The starting design was an antibody Fv that sat against a largely helical face of its target, ABC-three component system middle component 6 from Pseudomonadota, using mostly aromatic side chains.

Target: MLLPREQSPWNCGYYLGAMALQALSQAPASKLDLPSLQDQMSLLTKRPISPTQVVAAAAWLYLIDAVRLDETGALQKCN

Starting design: VH: QVQLVESGAEVKKPGSSVKVSCKASGGLFPFSFFSWVRQAPGRGLEWMGRFIAFYDTANYAQNFPGRVTITADKSTSTVYMELRSLTSDDTAVYYCARLDGFTLEEVWGQGTMVTVSS VL: AIRMTQSPSTLSASVGDRVTITCRASQTVKNYLAWYQQKPGKAPKLLIYDASTLQSGVPSRFSGSGSGTEFTLTISSLQPDDFATYYCQQDNFFTTSTFGQGTRLEIK

The two are predicted to dock like this:
């Protein structure tokens, strides 16, 4: 499981994961639907965030148990 | 460990529709991108569309206007591609491919042969 | 739709040769360019994504370069396992995707 360092989703996912978590912490009930999460991450990073970047960030947070997906597909901070 | 299993070969008449399934086992379905790609015998690869599981949305190639619908059943981790108004030009192997949104690993199904003949 | 044109259509080469295949886009695709290898009767295999990033498990003799509208795939020392058809693909995940028409690499 090796990813290229400069352009790997892992590097982007870790940084963008922190931005996603910050966006969730600022949201009511620490929960955002996916278009809202993408918008908030764009605001926090001051750049357009692609669908692949949102998914990489969400996957990283999910793998470390920081978030969960509900049945509607919204992302919610676990604590 | 991620595997994609496509539905079996089909023989169809012109004017009918075909719906090919692609079942993903292993991996995390919500963080996956699925592509449908076809290849006519002796021809090149032709991209048909993509399903983005995280957004529950699909994008379609312009050269199949109104003829392709890509859907998913999250409970079974299965993606479907339906192609309508078949002609003999649609005879091809239909592949699904899954891209893991985190690792960028890509896995392909075995391909589904669809034959359109009168 | 963005047209992707590969050259050459067919390339004959010997084991050990350095080969290059080019792919040209009808408009800029930035670095959202992938390269695939396909052998007869098999599904395509991803080699390179984001123009120059080597997929896991792909030998280091494969490399990609370019941006914007012009891209190359290079095999530094051709091996017997490398005789196949190669495709470029543009895909930025925001819009639609397109494959090039393919380049068949055959033994000389």

Numbering runs sequentially along each chain, with no antibody scheme. Binder residues carry the label VH or VL, and unlabelled residues belong to the target. The structures and binding effects described here came from prediction, so they are plausible estimates and were never measured.

In CDR-H1, VH Phe31 lay across Val55, Ala58, Ala59, Tyr62 and Leu69, flanked by VH Leu28 and VH Phe33. CDR-H2 covered Leu34, CDR-H3 reached Leu63, and CDR-L3 rested on the stretch from Ser50 to Thr52. Each candidate was made from, and compared with, the best design so far, called the reference.

The first candidate paired VH D56G with VL F94W. VH Asp56 had no stable contact, while VL Phe94 touched Ser50 and Pro51. Together the swaps tended to leave predicted binding alone, and neither was kept. VL Trp94 reached Leu34, Pro35, Pro51 and Val55 and hydrogen-bonded to Gln38, while VH Gly56 touched nothing steadily. The pose shifted, however, pulling VH Phe33 off Thr52 and VH Phe54 off Ala58, so gains and losses may have cancelled.

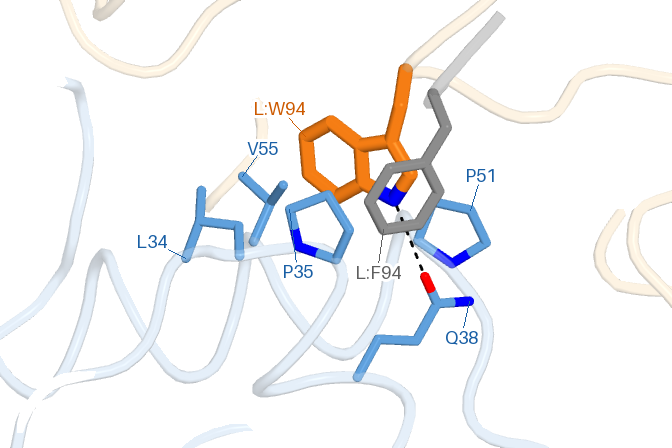
VL F94W near Leu34, Gln38 and Pro51, with the old binder laid onto the new pose, the old side chain gray, the new one orange and target residues blue. Here and below, any dashes link polar atoms that lie close in one sampled model; the text counts only contacts that most of the models share.

Next came VH L99W and VH F102Y, both in CDR-H3. VH Leu99 had no lasting contact, and VH Phe102 lay against Ala59, Trp60 and Leu63. What the pair did, basically, was boost predicted binding, and it became the reference. In a shifted pose, VH Trp99 packed against Thr52 and Val55, VH Tyr102 retained only Leu63, and VH Phe54 moved toward Gly73 and Leu75. The large indole plausibly bridged a gap that leucine could not, though this candidate alone could not apportion the credit.

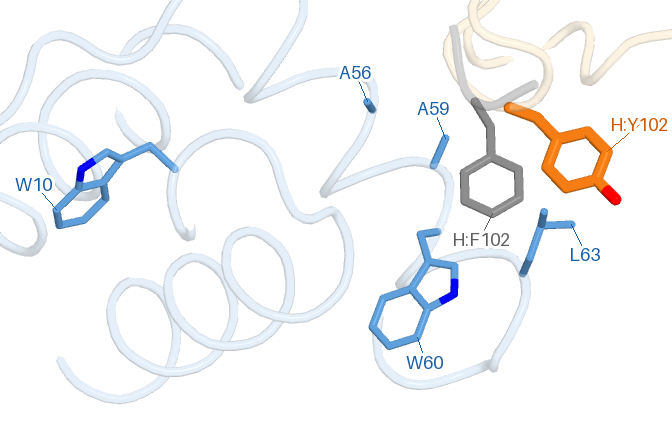
VH F102Y beside Ala59, Trp60 and Leu63.

VH Y55K replaced a CDR-H2 tyrosine that by now hydrogen-bonded to the backbone of Leu34 and touched Gly73. The predicted consequence was strengthened binding, so the swap was carried forward. VH Lys55 only grazed Thr72 and Gly73, while VH Phe31 gained Leu69 and VH Phe54 lost Leu75. These contacts did not explain the improvement.

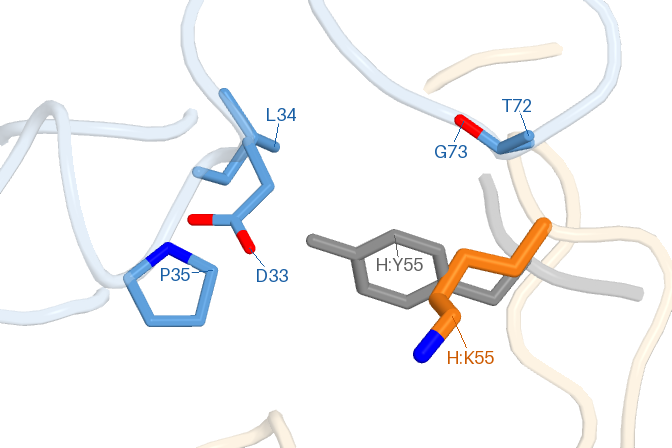
VH Y55K near Asp33, Leu34, Thr72 and Gly73.

VL F94W then returned on its own. In the current pose, VL Phe94 touched Leu34, Pro35, Pro51, Val54 and Val55. Swapped into the reference, tryptophan boosted modelled binding and was retained. It held most of that patch and added a hydrogen bond to Gln38, and VL Phe93 picked up Thr52. An indole offers both a broad nonpolar face and an NH donor, which probably suited a hydrophobic patch bordered by glutamine. The same swap had been part of a neutral pair earlier, so context may have mattered.

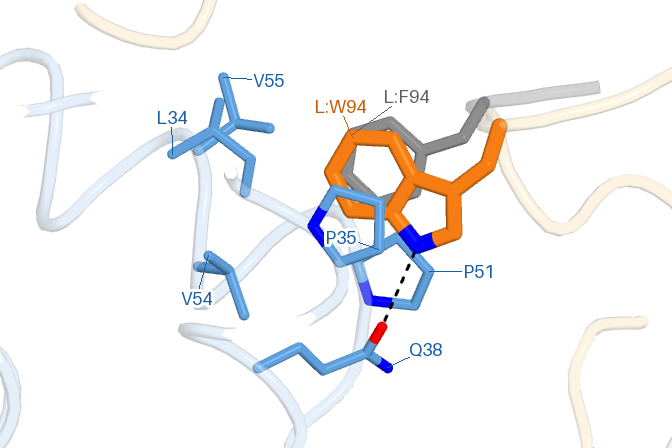
VL F94W among Leu34, Pro35, Gln38, Pro51 and Val55.

The reversion VH W99L removed the ring that lay on Thr52 and Val55. In predicted binding, this candidate underperformed the reference and was dropped. Leucine made no stable contact, and VH Phe31 also lost Val55. Tested in isolation, the tryptophan thus appeared useful, probably both for its reach and for supporting nearby packing.

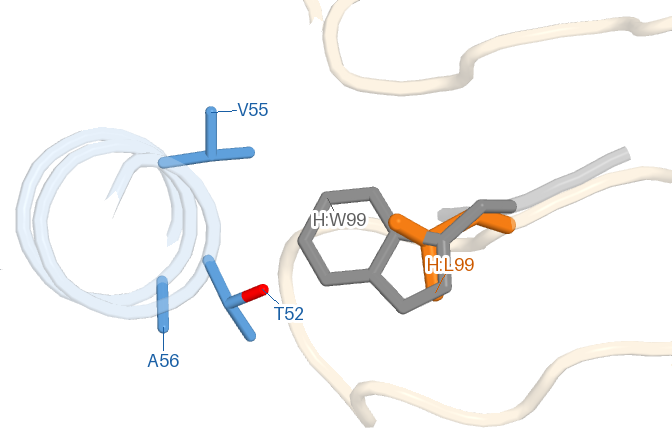
VH W99L beside Thr52, Val55 and Ala56.

VH L28I and VH F54M changed a leucine on Ala59 and Tyr62 and a phenylalanine on Leu34, Leu69 and Gly73. The pair had essentially no effect on computed binding and was not adopted. VH Ile28 lost contact and VH Met54 held only Leu34. Other residues seemed to compensate: VH Phe29 took up Ala59, VH Phe31 reached Leu34, and VL Phe93 reached Val55.

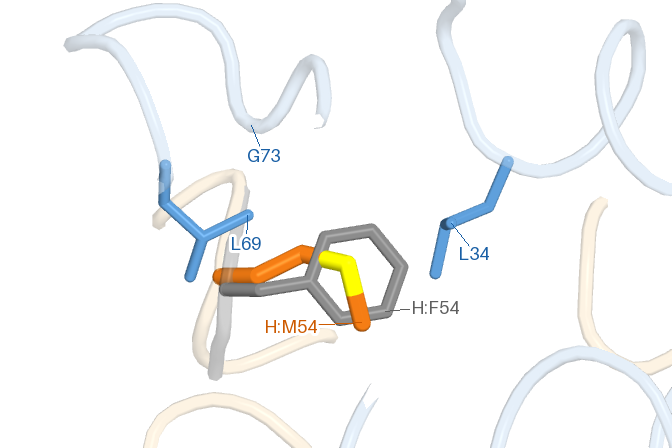
VH F54M near Leu34, Leu69 and Gly73.

Consider VL F93D, at a CDR-L3 position that packed on Pro51 and Thr52. It tended to worsen predicted binding and was set aside. The aspartate touched only Pro51. A carboxylate is costly to strip of water, and this one had no evident partner to repay that cost.

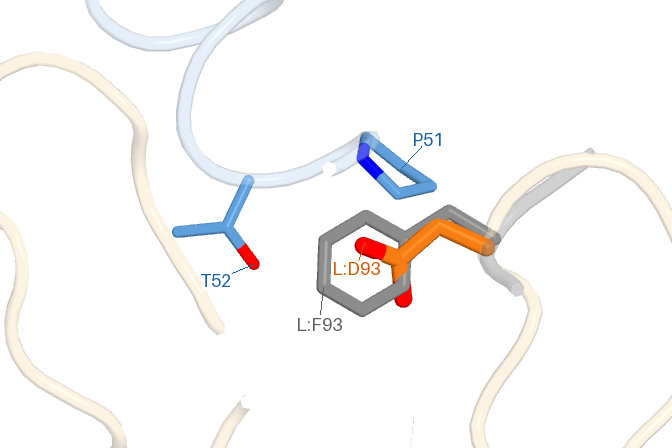
VL F93D next to Pro51 and Thr52.

VH F54Y and VH Y102F added a hydroxyl to the ring on Leu34, Leu69 and Gly73 and removed one from the ring on Leu63. What they did was leave modelled binding about as it was, so the reference stood. Both rings kept their partners, suggesting that the hydroxyls mattered little. This also pointed to VH Trp99 as the likelier source of the earlier CDR-H3 gain.

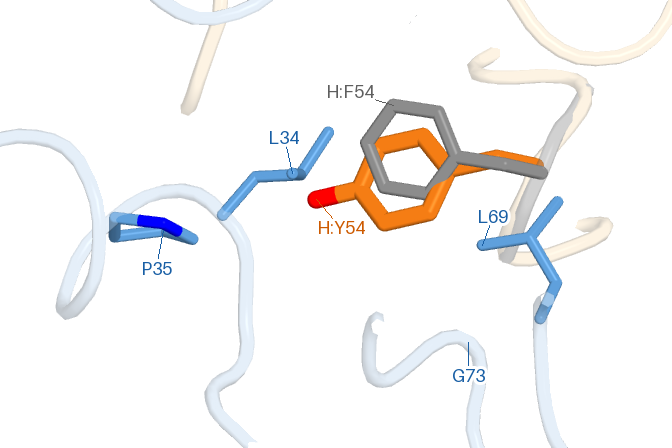
VH F54Y near Leu34, Pro35, Leu69 and Gly73.

Another candidate combined VH W99L with VH G101D. The tryptophan covered Thr52 and Val55, and the glycine lightly brushed Val55, Ala56 and Ala59. The consequence was greatly weakened predicted binding, and the pair was discarded. VH Leu99 only grazed Thr52, VH Asp101 only grazed Ala59, and VH Phe31 lost Val55. Since VH W99L alone had cost less, the aspartate probably added harm by bringing bulk and charge close to a nonpolar helix face.

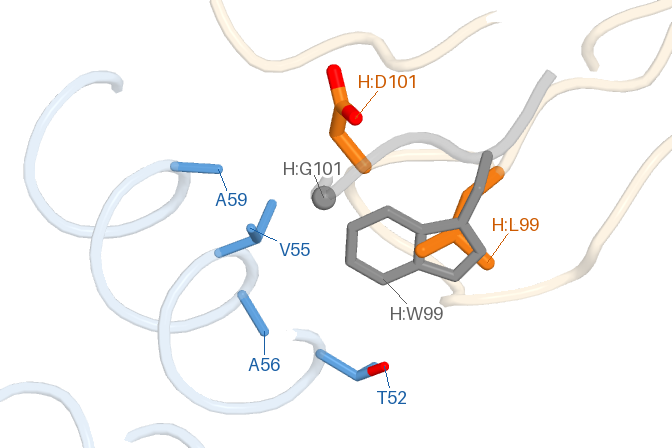
VH W99L and VH G101D along Thr52, Val55, Ala56 and Ala59.

VH F31W enlarged the ring that spanned Val55, Ala58, Ala59, Tyr62, Leu69 and Leu75. Placed in the reference, it severely impaired computed binding and was rejected. The pose shifted, and the tryptophan lost Val55 and Tyr62. VH Leu28 came off Ala59 and Tyr62, and VH Leu104 came off Ala56. Phenylalanine apparently filled this site already, so a larger ring pushed its neighbours away.

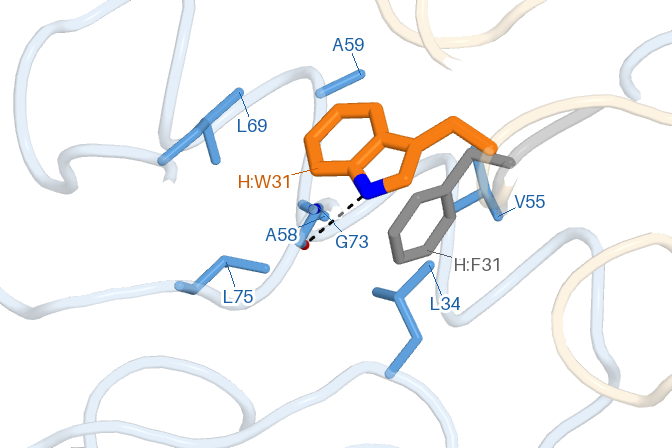
VH F31W near Val55, Ala58, Ala59, Leu69 and Leu75, with the old binder laid onto the new pose.

VL W94Y replaced the indole that packed on Leu34, Pro35, Pro51 and Val55 and bonded to Gln38. Its predicted binding fell short of the reference, so tryptophan stayed. Tyrosine preserved the hydrogen bond but lost Val55, whereas phenylalanine had reached Val55 without the bond. Of these three aromatics, only tryptophan did both, which may explain its advantage.

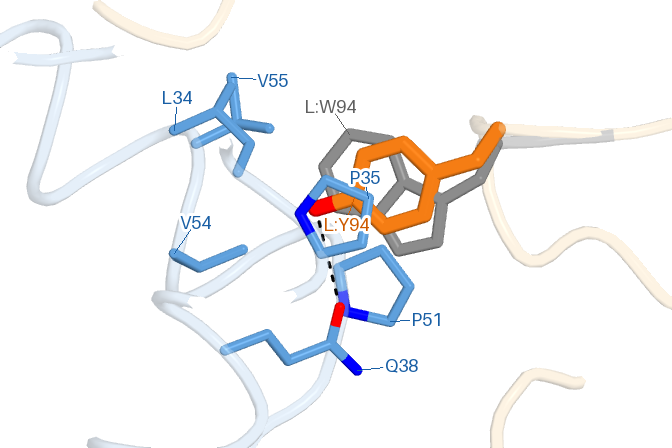
VL W94Y among Leu34, Pro35, Gln38, Pro51 and Val55.

VH G101L came with VL W94V, altering the glycine near Val55, Ala56 and Ala59 and the tryptophan between Leu34, Gln38 and Pro51. The pair sharply weakened predicted binding and was not kept. No reliable pose emerged, so new contacts could not be read. Crowding at VH 101 and lost packing at VL 94 were both plausible causes.

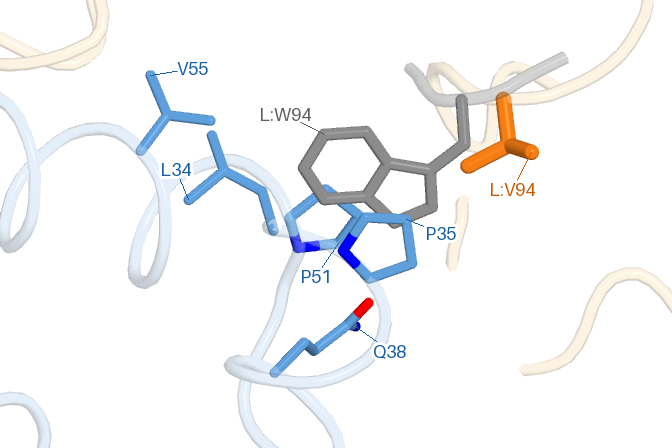
VL W94V near Leu34, Gln38, Pro51 and Val55, with the variant laid onto the earlier design's pose.

Now consider VH F31A with VH G101D, which changed the ring stretching from Val55 to Leu75 and the glycine facing the same helix. These swaps tended to worsen predicted binding greatly, and the reference remained. The pose was again too uncertain to interpret. Alanine would be expected to leave a hydrophobic site empty and aspartate to crowd the helix, but their shares could not be separated.

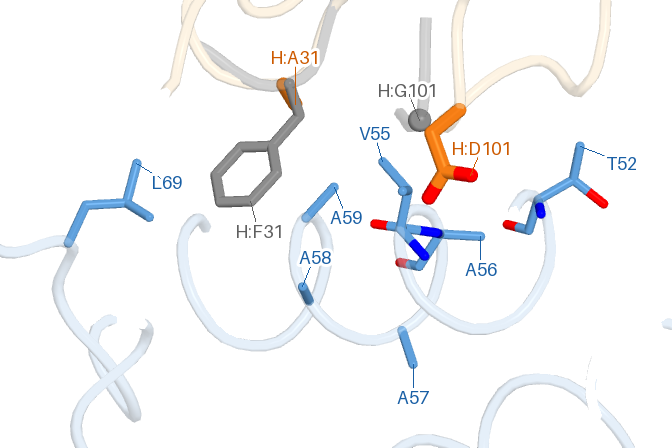
VH F31A and VH G101D near Val55, Ala58, Ala59 and Leu69, with the variant laid onto the earlier design's pose.

VH G101I and VH L104M altered that glycine and a leucine resting on Ala56. What the two did was reduce modelled binding by a large margin, and both were dropped. VH Ile101 packed on Ala59, while VH Met104 left Ala56 and merely brushed Thr52. The branched isoleucine may have propped the loop away from the helix, although the methionine could also have contributed.

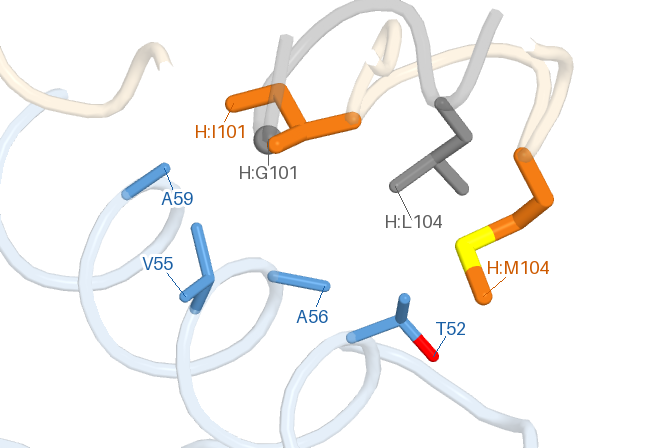
VH G101I and VH L104M along Thr52, Val55, Ala56 and Ala59.

VL N92D changed an asparagine that only skimmed Pro51. The consequence was weaker predicted binding, so it was not retained. The aspartate had no stable contact, and the pose shifted. Direct contacts explained little, though an added negative charge might have disturbed CDR-L3.

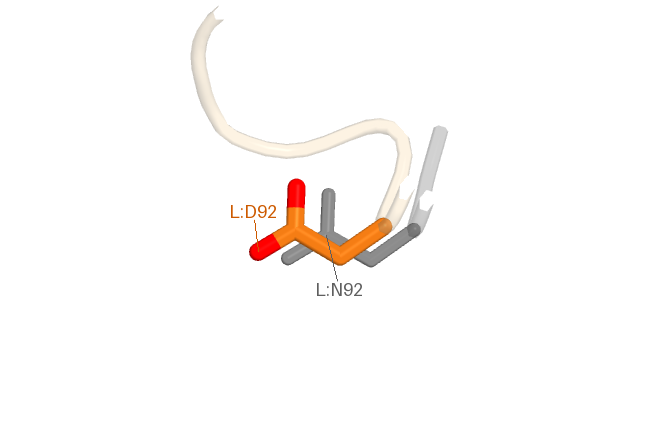
VL N92D, with the old binder laid onto the new pose and no target residue close enough to draw.

VL D91N and VL F93L changed an aspartate without steady target contact and the phenylalanine on Pro51 and Thr52. Swapped into the reference, they boosted predicted binding, and both were carried forward. VL Asn91 still made no steady contact and VL Leu93 held only Pro51, so the contacts did not account for the gain. Removing a negative charge may have helped, but neither swap was tested alone. Since leucine gave up Thr52 just as aspartate had, the earlier trouble at VL 93 was perhaps due to charge.

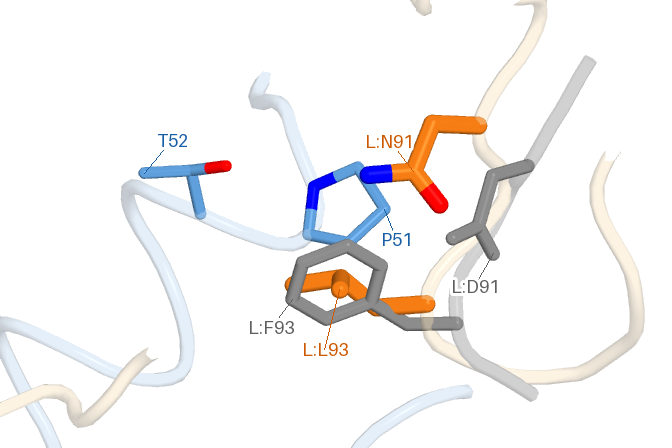
VL F93L and VL D91N, shown with Pro51 and Thr52.

VH G101T was a lone swap of the glycine that skirted Val55, Ala56 and Ala59. This candidate underperformed the reference in predicted binding and was set aside. Threonine packed on Val55, but VH Trp99 lost that residue, VH Leu28 lost Tyr62, and VH Leu104 lost Ala56. Even a modest side chain here seemed to displace more packing than it supplied.

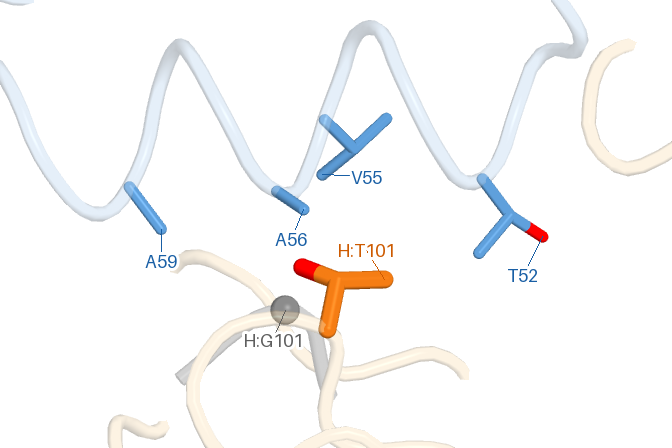
VH G101T beside Thr52, Val55, Ala56 and Ala59.

The best design overall carried VH Y55K, L99W and F102Y together with VL D91N, F93L and F94W. It was predicted to bind far better than the start, with a confidently modelled interface.

Final design: VH: QVQLVESGAEVKKPGSSVKVSCKASGGLFPFSFFSWVRQAPGRGLEWMGRFIAFKDTANYAQNFPGRVTITADKSTSTVYMELRSLTSDDTAVYYCARWDGYTLEEVWGQGTMVTVSS VL: AIRMTQSPSTLSASVGDRVTITCRASQTVKNYLAWYQQKPGKAPKLLIYDASTLQSGVPSRFSGSGSGTEFTLTISSLQPDDFATYYCQQNNLWTTSTFGQGTRLEIK

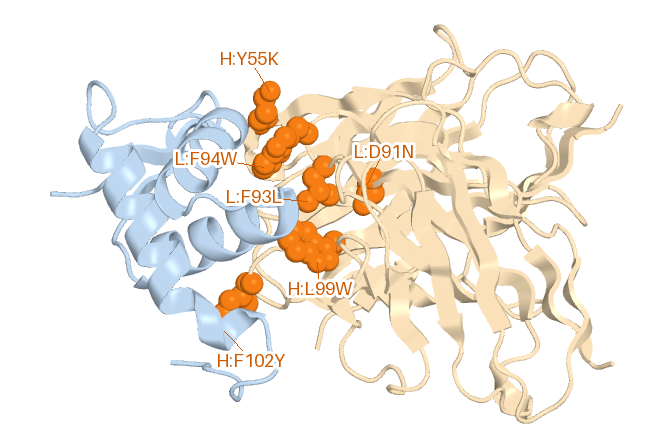
The whole final complex, with the target pale blue, the binder pale orange and the side chains that differ from the start shown as orange spheres.

Taken together, the predictions favored hydrophobic side chains sized to fit around Val55. They preferred phenylalanine at VH 31, lying between Val55, Tyr62 and Leu69, and tryptophan at VH 99, covering Thr52 and Val55. At VL 94 they preferred another tryptophan, which packed from Leu34 to Val55 while bonding to Gln38. Glycine at VH 101 appeared to let CDR-H3 lie close to the helix.

The edges looked more tolerant. Phenylalanine or tyrosine served at VH 54 and VH 102, lysine was preferred to tyrosine at VH 55, and leucine was accommodated at VL 93 alongside VL Asn91. VH Leu28 and VH Leu104 added nonpolar packing, while hydrogen bonds from VL Tyr32 to Gln38 and from VL Asp50 to Ser50 were present but never tested by a swap. The predictions argued against enlarging VH Phe31, shrinking either interface tryptophan, adding a side chain at VH 101, or placing aspartate at VL 92 or VL 93.